Q: What is the target?

A: It is a DUF4926 domain-containing protein from Eubacteriales, possibly just one domain of it, and the binder is a nanobody. All structures and outcomes here are computed predictions, not measurements.

Q: The target sequence is MYYKQVMLYAVRTPCGEDVIEGEFVGVRTKSGNEYYGILYDVGSEELKVVVVTDSDKEVSIKYSDIESLSPESKDF

The starting nanobody is QVQLAESGGGLVQPGGSLRLSCSASGGSSVFLIMGWYRQAPGKQRELVASIRTNSKGITNYADSVKGRFTISRDNVEKRVYLEMNNLKPEDTAVYYCNADRVRSDYWGQGTQVTVSS

Predicted complex (target, then binder):
């Protein structure tokens, strides 16, 4: 093991929590959909979550559609 | 269990070229940063090149390889490549693939690159 410099993007939630690319997250949308996976890409208007399964499905979610975003435990 | 496999190493003359490849298997292959490090005998392992695998595509290179090496990624095959051109004897090292998921990272076993006249 040795030290590495990394630079990561984060999204700041309305309650002031910073959620960093690479974290496992849960996202609930305003329409009631729920997604669990890796916060893969933090963009200017949307984020992408990869649902970690056999298919590694990508889901793009606009910030305007997010009801809640929270860190989750991985490897359930 | 995630496993990384390197290929493409070998013996080459100064001025020559090699292309290294790294692929991930075993479990999810979703990573934020993939890259190449190298270690020559008696030296510390050093960054050669890295690439962010998401839409940002940001690359980073060691000063000693800028203009000669190019890192790229194939989203379809989920591989990362290192194109090495104009190779020099000082590039001789074991080259390691690294894949980073922030809270954990994974390393390949390494592939030898030898540049000798």

Where do they meet?

A: The site combines target strand residues, including Ile20, Gly22, Glu23, Ile38, Tyr40 and Val50, with loop residues such as Tyr2, Lys4, Tyr9, Glu21 and Asp41. Numbering runs sequentially along each chain, without an antibody scheme.

Q: Trial 1 changes the binder's serine 28 to asparagine, threonine 53 to tyrosine and arginine 103 to threonine. What happens?

A: The set is predicted to be deleterious. Ser28 in CDR1 hydrogen-bonds to target Asp56, Thr53 in CDR2 to target Tyr40, and Arg103 in CDR3 grazes target Glu23. The variant has no reliable pose, perhaps because a bulky tyrosine cannot reproduce threonine's short-range bond.

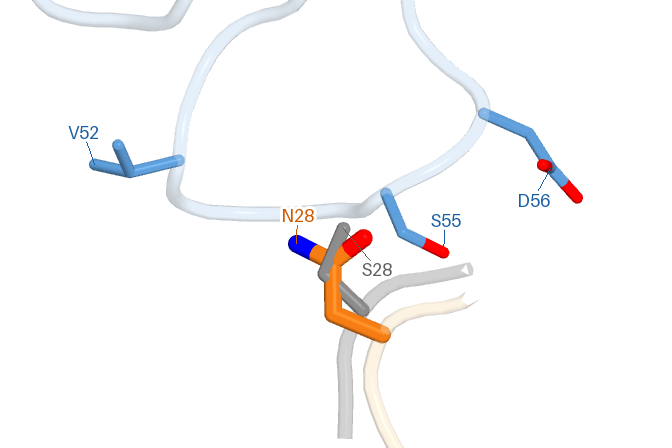
Serine 28 to asparagine near target Val52, Ser55 and Asp56, with the old side chain gray, the new orange and target residues blue. Throughout, dashed lines are the polar contacts of just the one model drawn; the text goes by what most predictions agree on, which may be fewer bonds.

Q: Trial 2 tries serine 29 to aspartate, leucine 32 to phenylalanine and arginine 103 to proline. How does it fare?

A: It is predicted to be deleterious, with no dependable placement. Binder Ser29 lies beside target Asp56, which might repel an aspartate. Phenylalanine might also crowd the spot where binder Leu32 rests on target Glu21, Gly22 and Tyr40.

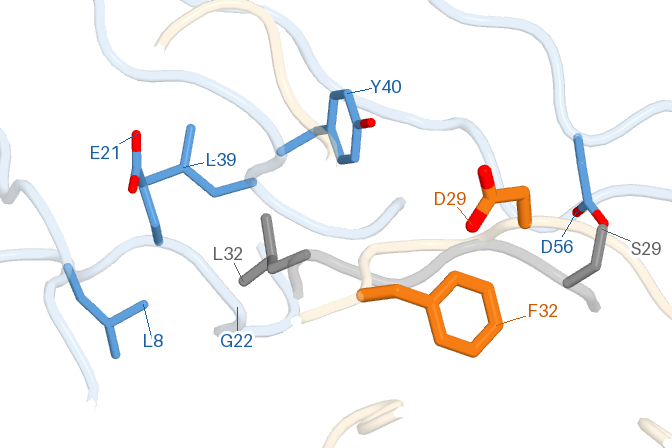
Leucine 32 to phenylalanine and serine 29 to aspartate, with target Glu21, Gly22, Tyr40 and Asp56.

Q: What about trial 3, serine 28 to isoleucine and leucine 32 to isoleucine?

A: The pair is predicted to be strongly beneficial and becomes the running best. Binder Ile28 trades the hydrogen bond to target Asp56 for packing on target Phe24 and Val52, while Ile32 keeps leucine's partners. Burying more nonpolar surface may help, though neither substitution is tested alone.

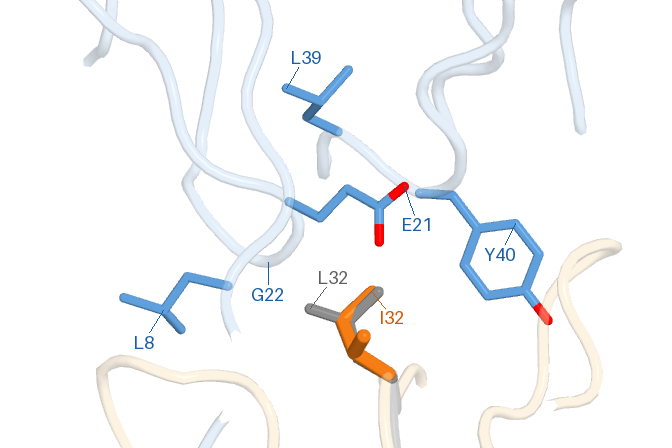
Leucine 32 to isoleucine, with target Leu8, Glu21, Gly22 and Tyr40.

Q: Trial 4 combines asparagine 54 to aspartate, arginine 101 to threonine and valine 102 to tyrosine. What follows?

A: This is predicted to be beneficial, and all three carry forward. Where binder Val102 touches target Leu8 and Gly22, tyrosine spreads over Ile20, Gly22 and Glu23. That broader cover may offset the costs: Thr101 gives up arginine's packing on target Gly22 and Ile38, and Asp54 loses a hydrogen bond to target Glu21, placing negative charge near it and Asp41. Binder Ile28 also leaves target Phe24.

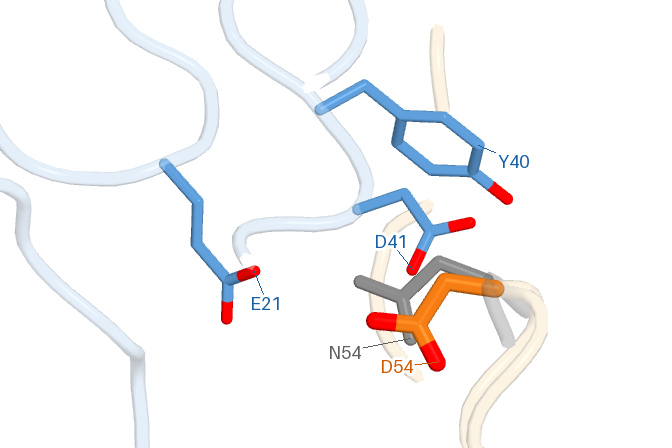
Asparagine 54 to aspartate, with target Glu21, Tyr40 and Asp41.

Q: Trial 5 takes isoleucine 28 to serine, isoleucine 33 to alanine and tyrosine 102 to methionine. What is the result?

A: A strongly deleterious effect is predicted, and the pose becomes uncertain. Both binder isoleucines make only glancing contact in the running best, so losing the ring that covers target Ile20, Gly22 and Glu23 is one plausible cause.

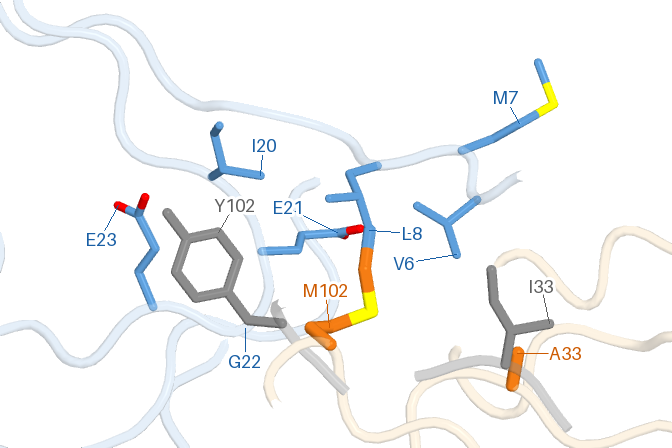
Tyrosine 102 to methionine and isoleucine 33 to alanine, with target Val6, Leu8, Ile20 and Glu23.

Q: And trial 6, valine 30 to proline, arginine 52 to methionine and threonine 53 to isoleucine?

A: Together they are predicted to be strongly deleterious, leaving no credible pose. Binder Val30 nestles against target Ile38, Tyr40 and Val50, and proline could distort its loop. The other replacements cannot supply Arg52's salt bridge to target Glu21 or Thr53's hydroxyl for target Tyr40.

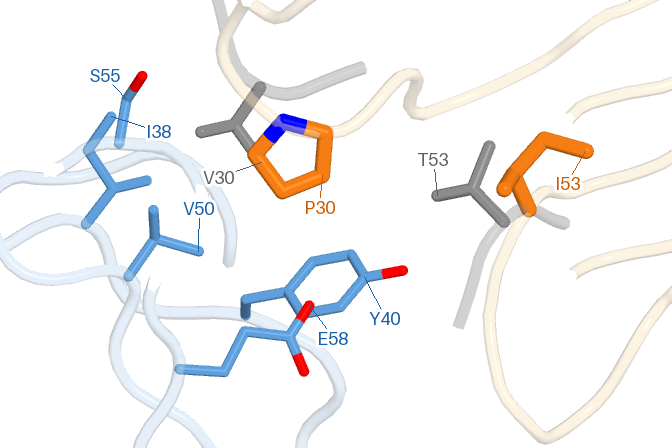
Valine 30 to proline and threonine 53 to isoleucine, with target Ile38, Tyr40 and Val50.

Q: Trial 7 pairs phenylalanine 31 with a change in CDR2: phenylalanine 31 to valine and aspartate 54 to glycine. How does that go?

A: It is predicted to be strongly deleterious, without a settled pose. Binder Phe31 only brushes target Tyr40, whereas Asp54 packs on target Tyr40 and Asp41. Glycine removes that side chain and may loosen the loop.

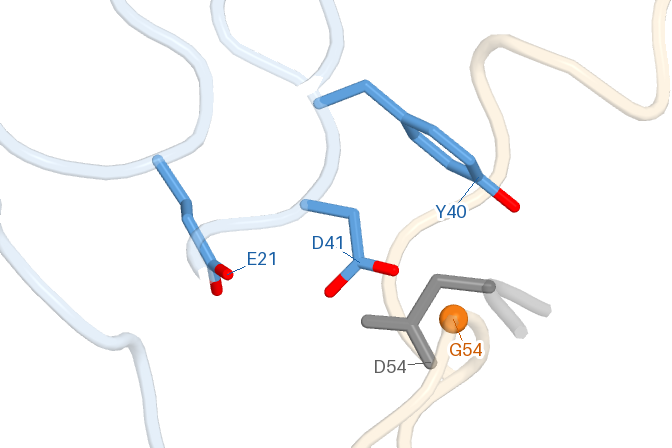
Aspartate 54 to glycine, with target Glu21, Tyr40 and Asp41.

Q: In trial 8, what comes of isoleucine 32 to phenylalanine, aspartate 54 to threonine and tyrosine 102 to lysine?

A: The combination is predicted to be strongly deleterious and cannot be placed reliably. Binder Ile32 fits against target Leu8 and Glu21, possibly too snugly for a ring. Threonine adds branching beside target Tyr40, and lysine lacks tyrosine's flat face.

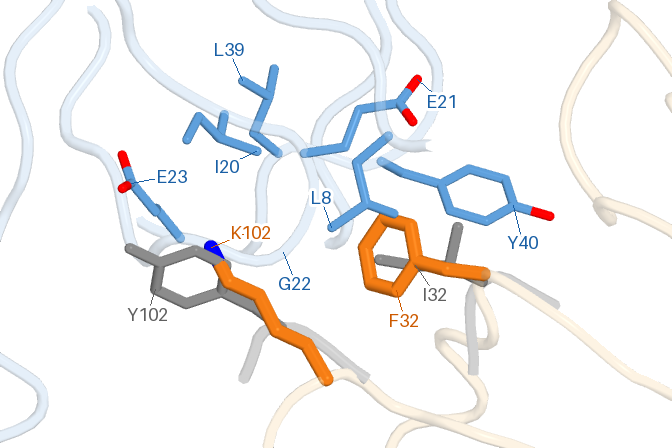
Tyrosine 102 to lysine and isoleucine 32 to phenylalanine, with target Leu8, Ile20, Glu21 and Glu23.

Q: Trial 9 has valine 30 to isoleucine and aspartate 54 to lysine. What is expected?

A: These are predicted to be strongly deleterious, with no trustworthy pose. Lysine should complement target Glu21 and Asp41, but binder Arg52 and Lys56 already pair with them. Shape may matter more than charge here, or isoleucine may overfill Val30's niche.

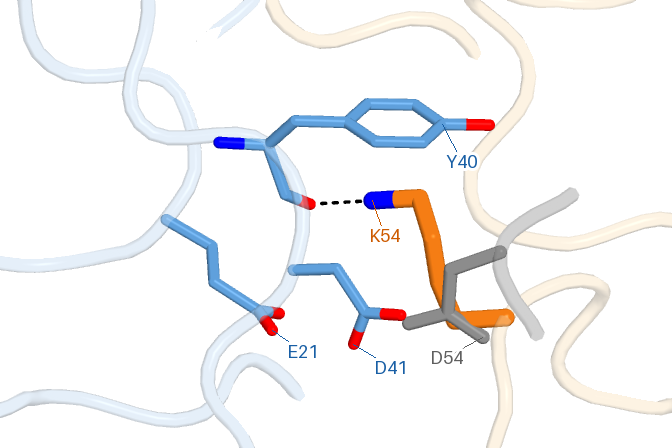
Aspartate 54 to lysine, with target Glu21, Tyr40 and Asp41.

Q: How about trial 10, isoleucine 33 to leucine and tyrosine 102 to leucine?

A: The prediction is strongly deleterious. Binder residue 33 stays marginal, while Leu102 keeps target Gly22 but exchanges Ile20 and Glu23 for Leu8 and Glu21, which binder Ile32 now loses. Leucine seems to take over a neighbor's place instead of covering the strand.

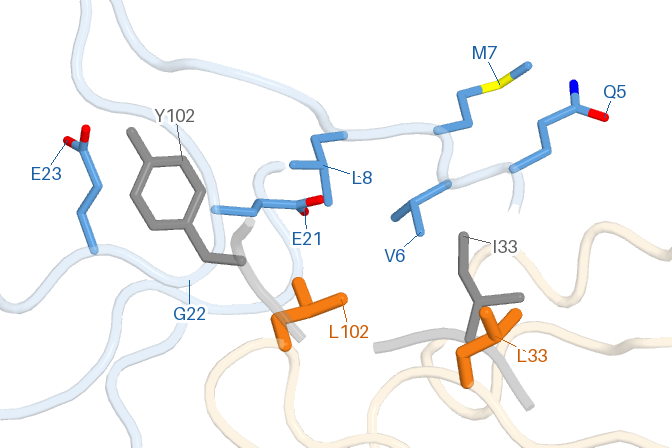
Tyrosine 102 to leucine and isoleucine 33 to leucine, with target Val6, Leu8, Glu21 and Gly22.

Q: Trial 11 makes aspartate 54 to asparagine and aspartate 100 to glutamate. What do they do?

A: They are predicted to be strongly deleterious, and the placement is uncertain. Earlier designs accommodate binder Asn54, so suspicion falls on Glu100, which may be too long to keep aspartate's salt bridge with target Lys4.

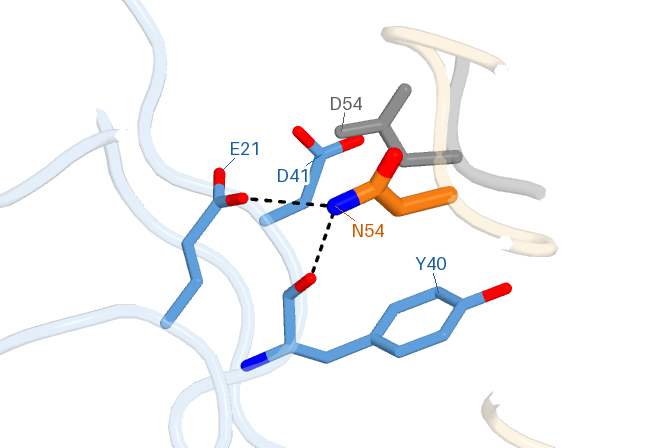
Aspartate 54 to asparagine, with target Glu21, Tyr40 and Asp41.

Q: What of trial 12, lysine 56 to arginine, aspartate 100 to glutamate and tyrosine 102 to isoleucine?

A: Though it preserves every charge, it is predicted to be strongly deleterious, with no clear pose. Binder Lys56 lies on target Tyr9, pairs with Asp41 and bonds to the Val42 backbone, a fit arginine may not match. Glu100 and the missing ring are also suspects.

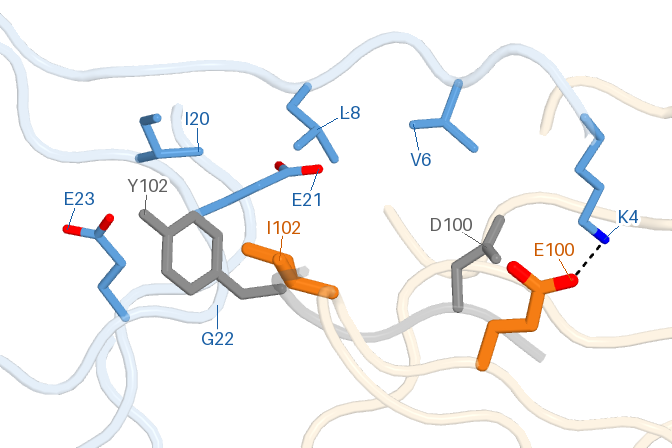
Tyrosine 102 to isoleucine and aspartate 100 to glutamate, with target Lys4, Ile20, Gly22 and Glu23.

Q: Trial 13 brings arginine 52 to methionine and serine 55 to glycine. What happens?

A: The effect is predicted to be strongly deleterious. Binder Met52 rests on target Val6 and Met7, without arginine's salt bridge to Glu21, hydrogen bond to Met7 or packing on Tyr9. Binder Gly55 keeps only the backbone bond to target Asp41. The pose shifts and Thr53 loses a bond to target Tyr40, suggesting these polar side chains position CDR2.

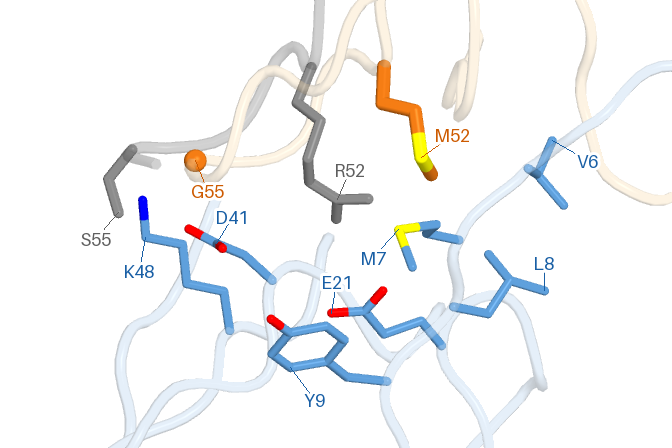
Arginine 52 to methionine and serine 55 to glycine, with target Met7, Tyr9, Glu21 and Asp41.

Q: And trial 14, isoleucine 58 to tryptophan and tyrosine 102 to histidine?

A: This pair is predicted to be deleterious. Binder Trp58 packs on target Tyr9, which isoleucine only skims. His102 retains tyrosine's partners, adds target Leu8 and hydrogen-bonds to Glu23. These richer contacts do not explain the decline.

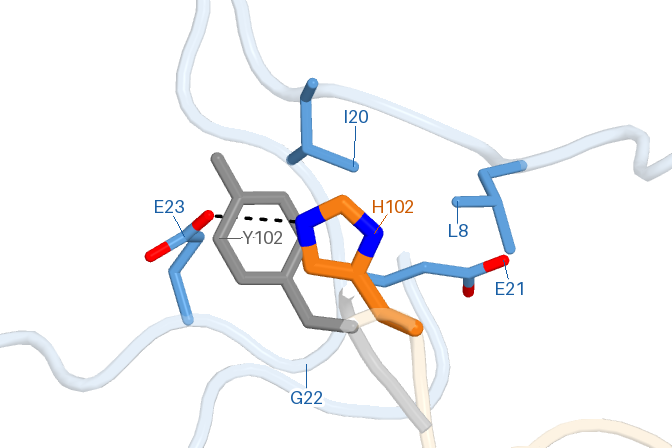
Tyrosine 102 to histidine, with target Leu8, Ile20, Gly22 and Glu23.

Q: Trial 15 changes aspartate 54 to methionine and tyrosine 102 to asparagine. How does it fare?

A: It is predicted to be strongly deleterious, and no convincing pose emerges. Methionine removes the like charge near target Glu21 and Asp41 but may be too long, while asparagine offers little surface for target Ile20.

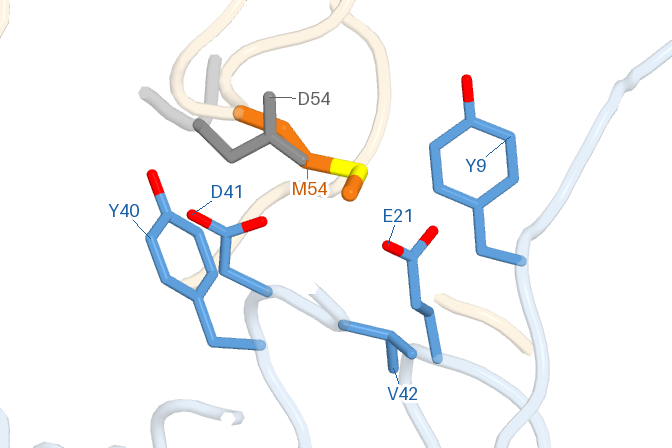
Aspartate 54 to methionine, with target Glu21, Tyr40 and Asp41.

Q: What follows from trial 16, lysine 56 to leucine, isoleucine 58 to phenylalanine and aspartate 100 to tyrosine?

A: A strongly deleterious outcome is predicted, with the binder's position unresolved. Residue 58 is peripheral, but the other substitutions remove the charges that pair with target Asp41 and Lys4, which nonpolar surface probably cannot replace.

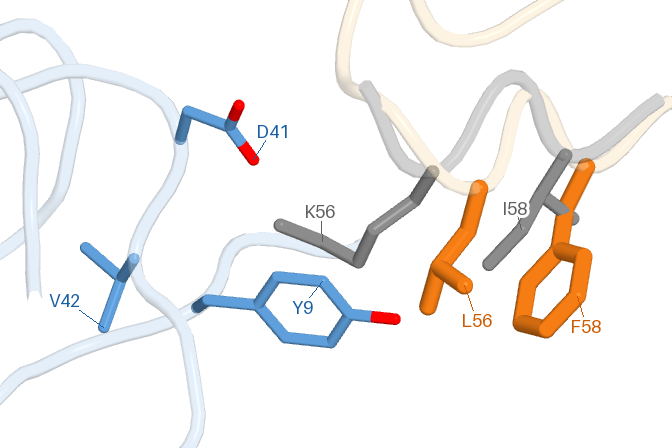
Lysine 56 to leucine and isoleucine 58 to phenylalanine, with target Tyr9, Asp41 and Val42.

Q: Trial 17 tries valine 30 to threonine, lysine 56 to arginine and tyrosine 102 to leucine. What is the result?

A: The trio is predicted to be strongly deleterious and lacks a reliable pose. Threonine would bring a hydroxyl to the nonpolar patch at target Ile38 and Val50. Binder Arg56 and Leu102 each appear in an earlier setback, so the cause is unclear.

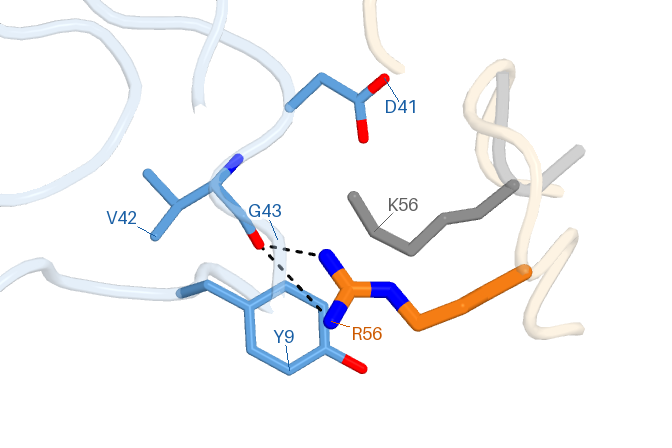
Lysine 56 to arginine, with target Tyr9, Asp41 and Val42.

Q: What about trial 18, isoleucine 28 to lysine, phenylalanine 31 to leucine and serine 104 to arginine?

A: These are predicted to be beneficial and enter the running best. Before and after, binder residue 28 just grazes target Ser55, residue 31 brushes target Tyr40, and residue 104 has no stable partner. Contacts do not explain the gain, though added positive charge may suit this acidic target.

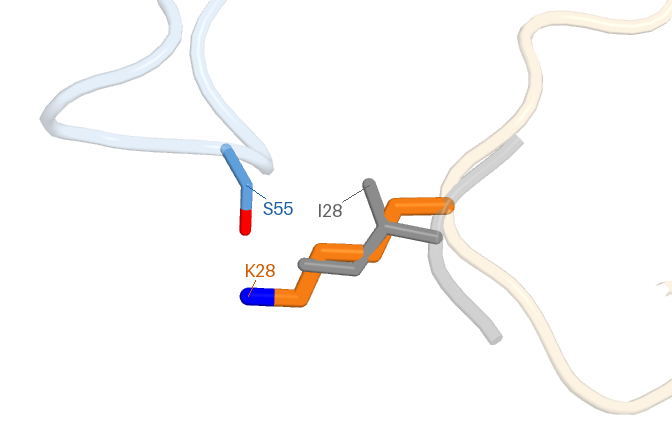
Isoleucine 28 to lysine, with target Ser55.

Q: Which design is best overall?

A: The one from trial 18, with a confidently modelled interface and a large predicted improvement over the start. It carries Lys28, Leu31, Ile32, Asp54, Thr101, Tyr102 and Arg104.

Its sequence is QVQLAESGGGLVQPGGSLRLSCSASGGKSVLIIMGWYRQAPGKQRELVASIRTDSKGITNYADSVKGRFTISRDNVEKRVYLEMNNLKPEDTAVYYCNADTYRRDYWGQGTQVTVSS

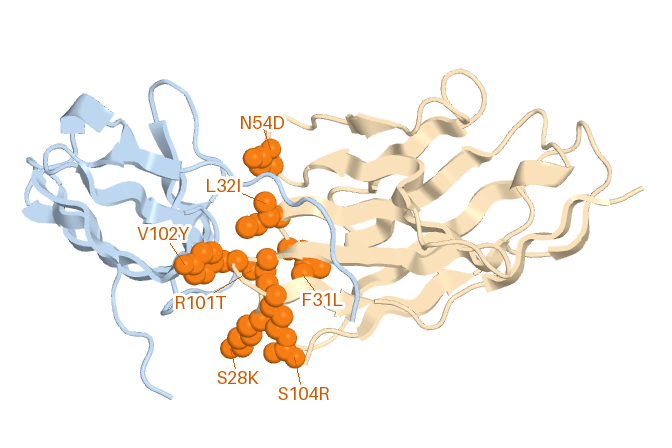
The final complex, with the target pale blue, the binder pale orange and side chains that differ from the start as orange spheres.

Q: What does this target want from a binder?

A: Since substitutions always come in groups, single-position preferences are inferences. The predictions favor a polar CDR2: Arg52 for target Glu21, Lys56 for target Asp41, small hydroxyl side chains at 53 and 55 for target Tyr40 and Asp41, and a compact aspartate or asparagine at 54. They favor binder Asp100 and Asp105 around target Lys4, supported by binder Asn98 and Tyr37, with framework Arg45 against target Tyr2.

For packing, they favor binder Val30 on target Ile38, Tyr40 and Val50, a branched aliphatic residue at 32, and tyrosine at 102 across target Ile20, Gly22 and Glu23. Peripheral binder positions 28, 31 and 104 leave room for change. The predictions argue against removing the salt bridges, enlarging their side chains even with charge preserved, putting phenylalanine at 32 or replacing Tyr102.